Interviewer: The target is a thioesterase domain-containing protein: MQDKLTDSVTPQPWRLCKRVLPQHTDHAGVMWHGAYVAWLEEARVEALAAAGLSYSAMATMGVEMPVVAMNLEYRRSIRHGDQIVLESHCGSQSGVRWPWRSCFLLDGLVMAEARVELVILGRGRLLRQPPEAVRPALSALQGGPSNTLE

The starting minibinder is: SNIADLVGVEPRIHMFFPPTEDMTEAEARSVAETVLRILGYDADTRFDVELERLPDRGLVTIRVR

A model of the two together, with the target as the first chain:
Amino acid sequence: MQDKLTDSVTPQPWRLCKRVLPQHTDHAGVMWHGAYVAWLEEARVEALAAAGLSYSAMATMGVEMPVVAMNLEYRRSIRHGDQIVLESHCGSQSGVRWPWRSCFLLDGLVMAEARVELVILGRGRLLRQPPEAVRPALSALQGGPSNTLE
Amino acid sequence: SNIADLVGVEPRIHMFFPPTEDMTEAEARSVAETVLRILGYDADTRFDVELERLPDRGLVTIRVR
């Protein structure tokens, strides 16, 4: 049995499965920009909760993770009724920034890609290192979901 | 922006479109207002929007001031 650390294997992505509803679209039935951004946030929130740290728990600790940069690249229109899998990875910390990379997939086809950069605030101050209490969840976030769930 | 003041960083959003997409300045500004609000910026956040046509794509840049 191979040791997971010795394989050149990309971690499993965090997955958010969504059906496009009329509320997500413009009058032509095409998914609008706000829906992409809202789904990216939902993906981060759900992944972090699955990694053991809800956003409500972070708020209680005075910890925030605001977005300070985003690149969003549209390739193909997403339409009402499409079943999208939004796959995401939390990358390596670069300076004070935490990268979150995502792909919007329709039947395996990349419809859009995103890179989001977050920073960590503790009680309104920019932190170079996350508080000790949140570090296990951030490490789990970077490692991807366990094989026991979807 | 409250987030920009707190962290001392000028947040930036880049949105890349296929070359066949058109967007007016008014549309880009409306999109920027919506995107910034979803990202948690206050409604009175100051920002600039720039539209560029690159050789292989369109680009909207949103810079929070």
């Amino acid at each position: 049995m191979q040791d997971k650390l010795t394989d050149s294997v990309t971690p499993q992505p965090w997955r958010l499965c969504k059906r496009v509803l009329p509320q997500h679209t413009d009058h032509a039935g095409v998914m609008w920009h706000g829906a992409y951004v809202a789904w990216l946030e939902e993906a981060r929130v759900e992944a972090l909760a699955a990694a053991g740290l809800s956003y409500s728990a972070m708020a209680t600790m005075g910890v925030e993770m605001p977005v300070v940069a985003m690149n969003l690249e549209y390739r193909r229109s997403i339409r009402h009724g499409d079943q999208i899998v939004l796959e995401s990875h939390c990358g390596s910390q670069s300076g004070v920034r935490w990268p979150w990379r995502s792909c919007f997939l329709l039947d395996g086809l990349v419809m859009a890609e995103a890179r989001v950069e977050l920073v960590i605030l503790g009680r309104g101050r920019l932190l170079r290192q996350p508080p000790e209490a949140v570090r296990p969840a951030l490490s789990a976030l970077q490692g991807g979901p366990s094989n026991t769930l979807e | 922006s409250n987030i920009a003041d707190l962290v001392g960083v000028e947040p930036r959003i880049h949105m890349f479109f296929p070359p066949t997409e058109d967007m007016t300045e008014a549309e880009a500004r409306s999109v920027a207002e919506t995107v910034l609000r979803i990202l948690g910026y206050d409604a009175d956040t100051r920002f600039d929007v720039e539209l560029e046509r690159l050789p292989d794509r369109g680009l909207v840049t949103i810079r929070v001031r």

Designer: The structures and binding effects here may be plausible, but all are predicted, not measured.

Interviewer: Binder I13, in the first strand, rests against target M70. What does I13D do?

Designer: It is predicted to weaken binding greatly, so the start remains the baseline. No reliable bound arrangement emerges, probably because burying a charge against methionine is costly.

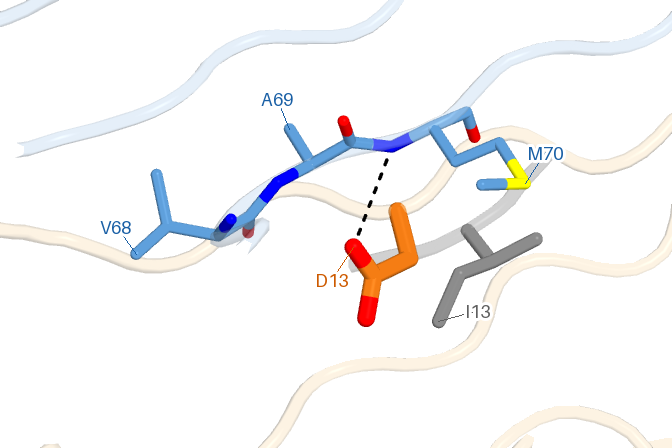
I13D near target V68, A69 and M70, with the old side chain gray, the new one orange and target residues blue. These views use one predicted model apiece and draw its polar contacts as dashes; the text counts only contacts that most of the models share.

Interviewer: What about I13R at that M70 contact, together with F17Y, in a loop touching target H33 and Y74?

Designer: Computed binding goes down sharply, and both are dropped. Again the binder cannot be placed with confidence. Position 13 seems to dislike either charge, although F17Y may contribute.

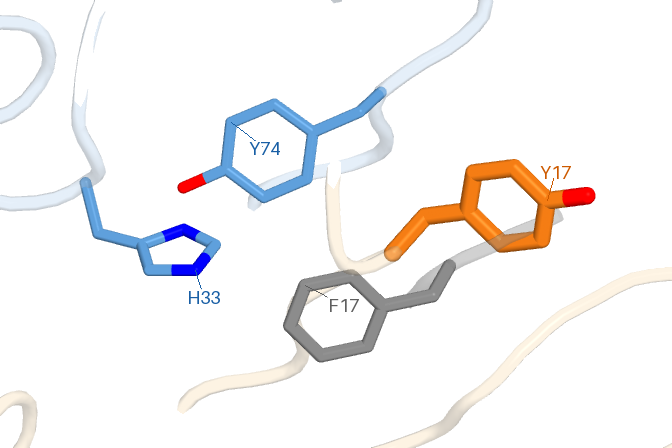
F17Y beside target H33 and Y74.

Interviewer: Binder loop residue P19 has no stable contact with the target. How does P19Q fare?

Designer: The predicted effect is neutral, and the baseline stays. Glutamine finds no lasting partner either, which probably explains the indifference.

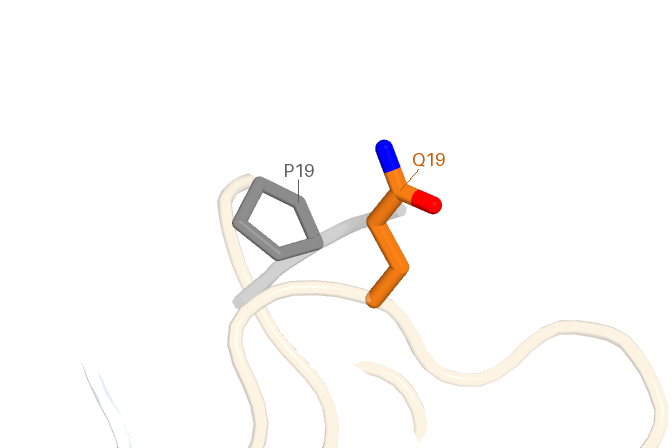
P19Q, with no target residue near enough to draw.

Interviewer: In the binder's first helix, V31 leans on target H33. What happens with V31L?

Designer: It is predicted to strengthen binding and becomes the baseline. Leucine still meets H33. Binder E21 gains a hydrogen bond to that histidine while binder M15 loses touch with it, and binder P18 reaches target R75. The larger side chain may adjust the local fit in this arrangement.

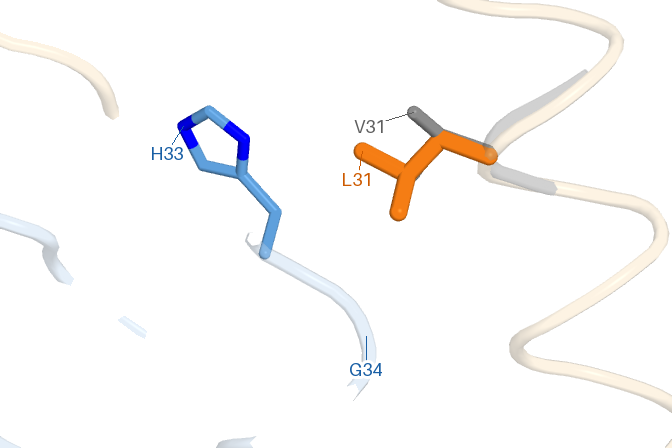
V31L beside target H33 and G34.

Interviewer: L6V and P18I alter loops where the leucine touches target G124 and the proline touches target Y74 and R75. What follows?

Designer: Computed binding is about unchanged, so neither is kept. Valine meets target L121 and R125 instead, and isoleucine adds target R76, while binder F16 leaves target N71. New contacts need not bring a net gain.

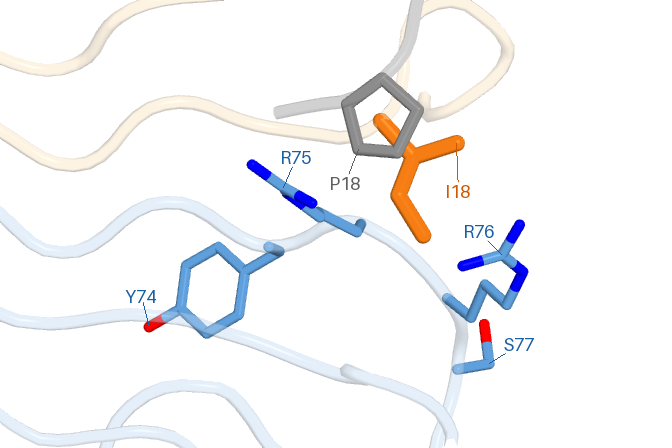
P18I alongside target Y74, R75, R76 and S77.

Interviewer: In the binder strand, R12 makes backbone hydrogen bonds with target V68 and M70, and M15 contacts target Y74. What of R12L with M15I?

Designer: This mutant underperforms in silico and is set aside. Leucine preserves the backbone bonds, but isoleucine only grazes target L72. Binder F17 loses target H33 and Y74, and binder F16 loses target N71. Perhaps isoleucine lacks methionine's reach, though neither replacement is isolated.

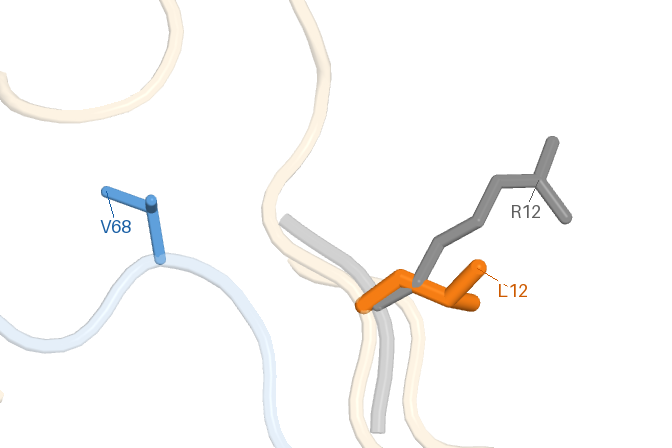
R12L next to target V68.

Interviewer: Binder H14 pairs its backbone with target M70 and L72, and both touches and hydrogen-bonds to N71. Suppose H14W comes with F17K, at the contact with target H33 and Y74?

Designer: The predicted effect is negative, so the baseline holds. Tryptophan retains the backbone pairing but loses N71, lysine keeps only Y74, and binder P18 leaves target Y74 and R75. Losing either the polar bond or the phenyl ring could be responsible.

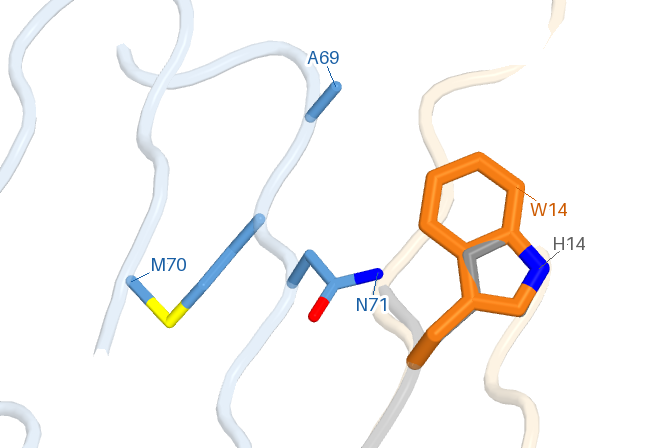
H14W near target A69, M70 and N71.

Interviewer: In the binder's loops, I3 touches target P66, F16 lies against target N71 and E73, and E21 hydrogen-bonds to target H33. How about I3T, F16W and E21G?

Designer: They are predicted to diminish binding and are discarded. The binder's N-terminal segment gains contacts with target R125, L126, R128 and Q129. Tryptophan keeps E73 and the backbone bonds to target L72 and Y74, but the hydrogen bonds to H33 and N71 disappear, as does binder P18's contact with target R75. The gains apparently fail to compensate.

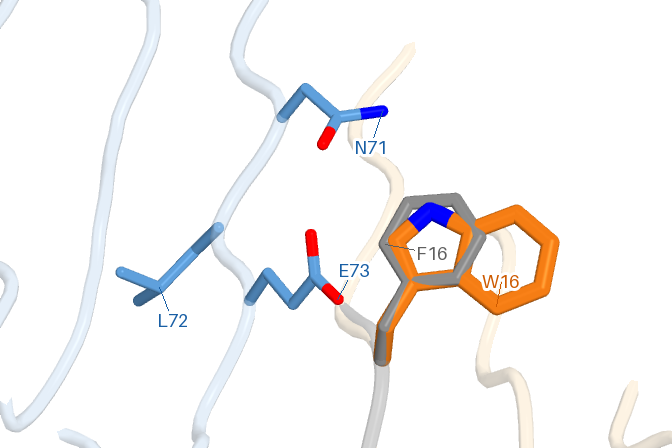
F16W beside target N71, L72 and E73.

Interviewer: Binder F17 touches target H33 and Y74, P18 touches Y74 and R75, and L31 touches H33. What do F17K, P18E and L31V do together?

Designer: Computed binding goes down steeply, and none is retained. Valine still reaches H33, but neither charged residue holds a stable contact. Binder R12 also loses its backbone bond to target V68, and binder E21 its bond to H33. The loop's release from Y74 may be the main cost, but no single replacement can be blamed.

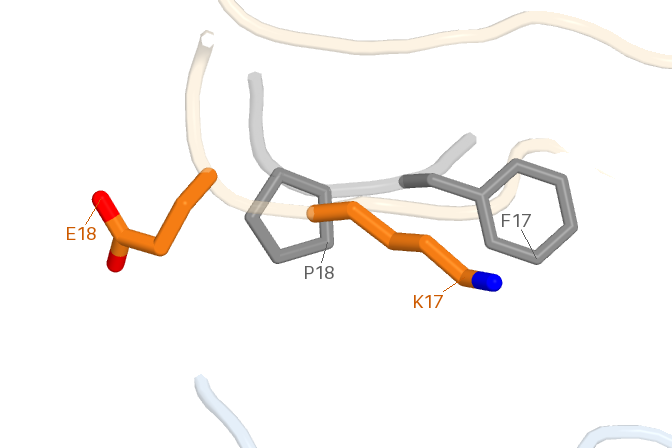
P18E and F17K, with the old binder overlaid on the new pose and no target residue near enough to draw.

Interviewer: And F16W with E21S, where the phenylalanine meets target N71 and E73 and the glutamate bonds to target H33?

Designer: Computed binding stays about level, and the baseline is unchanged. Serine loses H33, while tryptophan takes over the N71 hydrogen bond from binder H14. That suggests the H33 bond is dispensable, and that the earlier setback involving F16W owes more to I3T or E21G than to tryptophan alone.

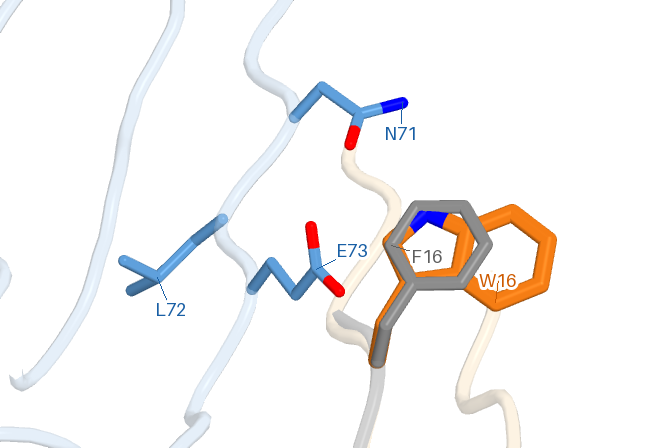
F16W near target N71, L72 and E73.

Interviewer: Binder H14 hydrogen-bonds to target N71, and binder F16 rests on N71 and E73. What about H14N with F16Y?

Designer: The predicted effect is neutral, so neither is adopted. Asparagine keeps the hydrogen bond, tyrosine keeps E73, and both preserve the backbone pairing, though neither sits snugly against N71. A small polar residue seems able to stand in for histidine here.

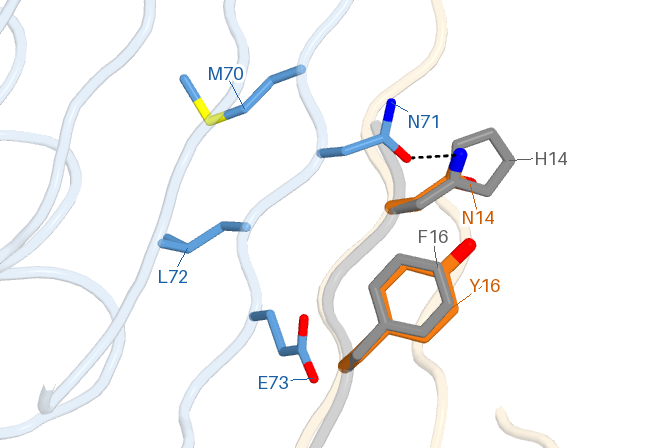
F16Y and H14N along target M70, N71, L72 and E73.

Interviewer: In the binder helix, V35 contacts target V37. How does V35T do?

Designer: It performs about like the baseline in silico and is not kept. Threonine still touches V37, binder M15 picks up target L72, and binder I38 loses target G34. Threonine's branched shape resembles valine's, which may be why it is tolerated.

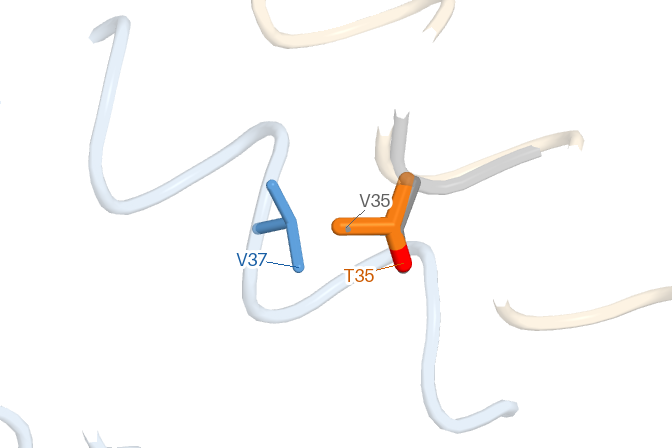
V35T beside target V37.

Interviewer: Along that helix, L31 meets target H33, I38 covers target G34, V37 and A38, and L39 touches target V37, V67 and M70. What comes of L31N, I38N and L39I?

Designer: They are predicted to weaken binding greatly, and the baseline stands. The asparagines form hydrogen bonds to H33 and the G34 backbone, but position 38 loses A38 and position 39 loses M70. The new bonds probably cannot repay the cost of stripping water from polar groups on this largely nonpolar patch, though the effects are not separated.

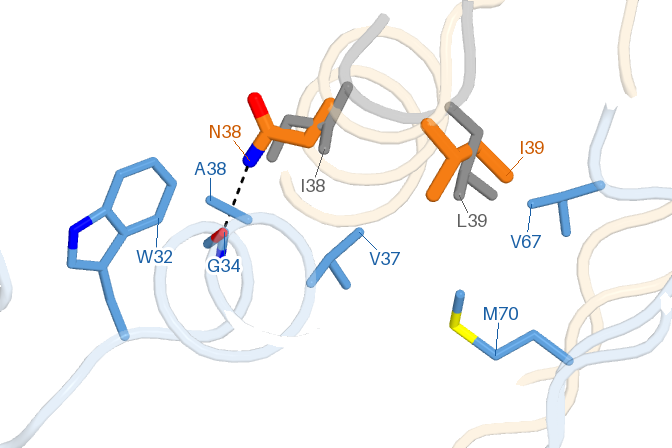
I38N and L39I among target W32, G34, V37, A38, V67 and M70.

Interviewer: What about M15E, at the strand's contact with target Y74, and L39F, at the helix's contact with target V37, V67 and M70?

Designer: This mutant underperforms by a wide margin in silico and is dropped. There is no dependable bound structure to inspect. A charge beside the tyrosine ring, an oversized residue at position 39, or both could be responsible.

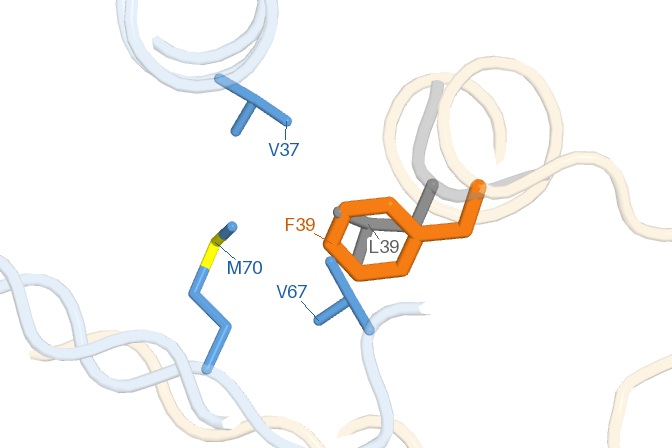
L39F near target V37, V67 and M70.

Interviewer: Binder L6 touches target G124, while binder I38 and L39 cover the patch around target V37. What happens with L6M, I38G and L39E?

Designer: The predicted effect is strongly negative, so all are discarded. The binder's placement is again uncertain. Glycine removes a side chain and tends to destabilize helices, and glutamate brings charge to a greasy surface, so those two are likelier causes than L6M.

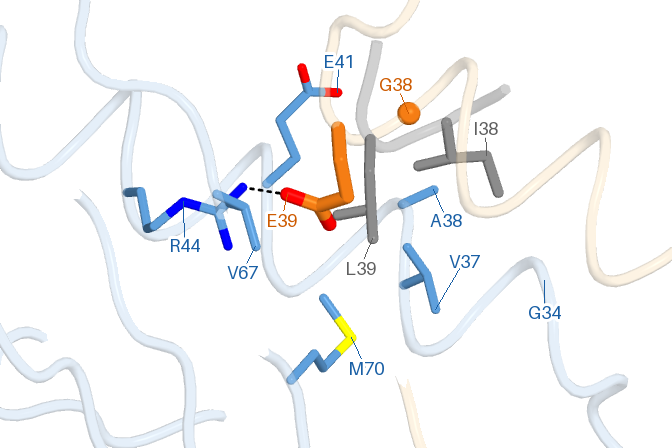
L39E and I38G facing target G34, V37, A38, E41, R44, V67 and M70.

Interviewer: In the binder, strand residue P11 touches target V68, P18 touches target Y74 and R75, and P19 has no regular partner. How do P11F, P18E and P19Q fare?

Designer: They are predicted to boost binding, and this mutant becomes the baseline. The binder shifts, with phenylalanine spreading over target V67, V68, A69 and M70. Glutamate has no lasting contact, but glutamine now meets Y74. Binder L6 reaches target L126, V9 reaches V68, and the G8 backbone bonds to target R97. Binder R12 and H14 give up their backbone bonds to V68 and M70, respectively.

P11F is a plausible driver, since it adds a broad nonpolar ring and the backbone NH that proline lacks. P19Q alone is neutral in the starting design, but the credit here belongs to the combination.

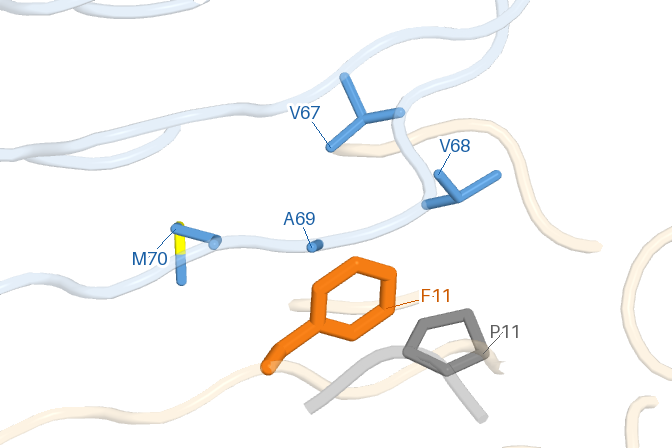
P11F against target V67, V68, A69 and M70, with the old binder overlaid on the new pose.

Interviewer: Binder G8 now has that loop backbone bond to target R97, and L31 still leans on target H33. What of G8P with L31V?

Designer: Computed binding goes up, and both enter the baseline. Proline keeps the R97 bond and valine keeps H33. Binder I3 gains target V68, and binder T34 gains H33 as M15 loses it. Proline may stiffen the loop in a useful shape. Leucine does better than valine at position 31 before the shift, so either that preference depends on the arrangement or G8P outweighs the reversal.

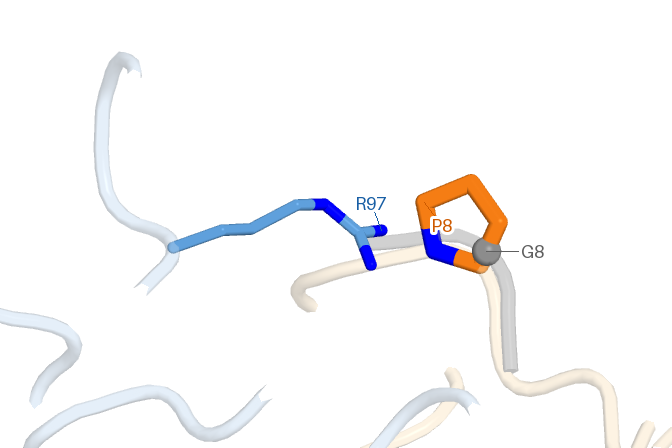
G8P beside target R97.

Interviewer: Binder H14 now hydrogen-bonds to target N71, touches E73 and pairs its backbone with L72 and Y74. Binder F16 lies among target V30, Y74, R75, R76 and S77. What do H14Y and F16D do?

Designer: They are predicted to diminish binding and are not carried forward. Tyrosine keeps the pairing and E73 but loses the N71 bond, and aspartate only brushes Y74 and S77. Binder Q19 leaves Y74 too. A new salt bridge between binder R57 and target E73 apparently cannot offset these losses.

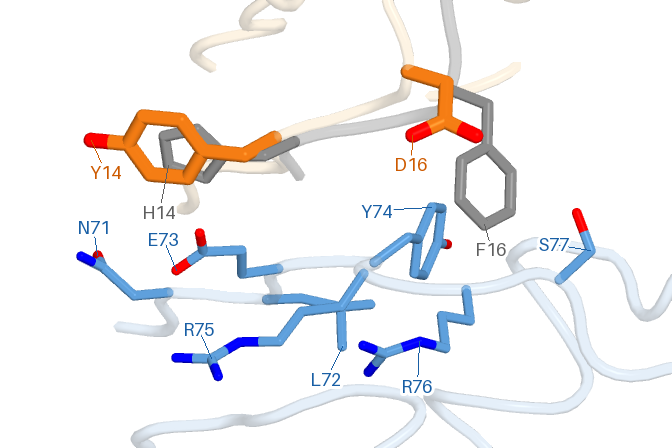
H14Y and F16D along target residues N71 through S77.

Interviewer: Which design comes out best overall?

Designer: The one carrying G8P, P11F, P18E and P19Q, with position 31 back to valine: SNIADLVPVEFRIHMFFEQTEDMTEAEARSVAETVLRILGYDADTRFDVELERLPDRGLVTIRVR

It far outperforms the start in silico, and its interface is predicted with confidence.

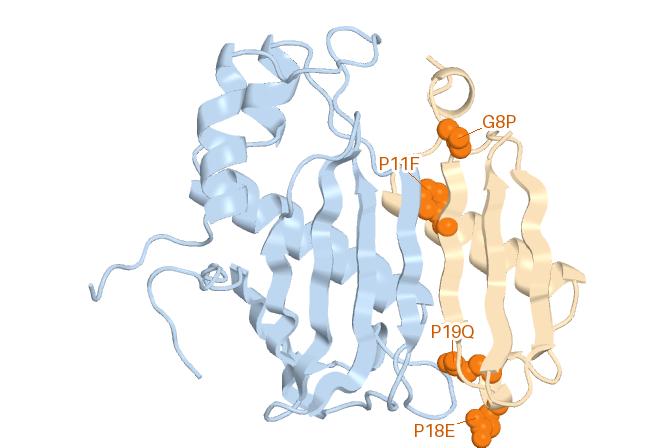
The final complex, with the target pale blue, the binder pale orange and side chains that differ from the start as orange spheres.

Interviewer: So what does this target want from a binder?

Designer: The predictions favor a strand paired with the target's backbone from V68 to Y74. Binder E10, R12 and H14 supply that pairing, shifted by two residues from the start. Nonpolar side chains back it up: binder F11 over target V67 to M70, I13 on target M70, L72 and Y74, M15 on Y74, and F16 between target V30 and the stretch from Y74 to S77. Position 14 appears to suit a polar residue that can bond to target N71.

They also favor a helix with aliphatic residues at 38 and 39 around target V37, valine or leucine at 31 against target H33, and binder Y41 bonding to the target V67 backbone. Near the binder's N-terminus, I3, L6 and V7 add nonpolar contacts, and the P8 backbone meets target R97.

The predictions argue against charge at position 13 and, from combined replacements only, against acids at 15, 16 or 39 and asparagine or glycine at 38. Extra polar bonds do not appear to make up for lost nonpolar contact.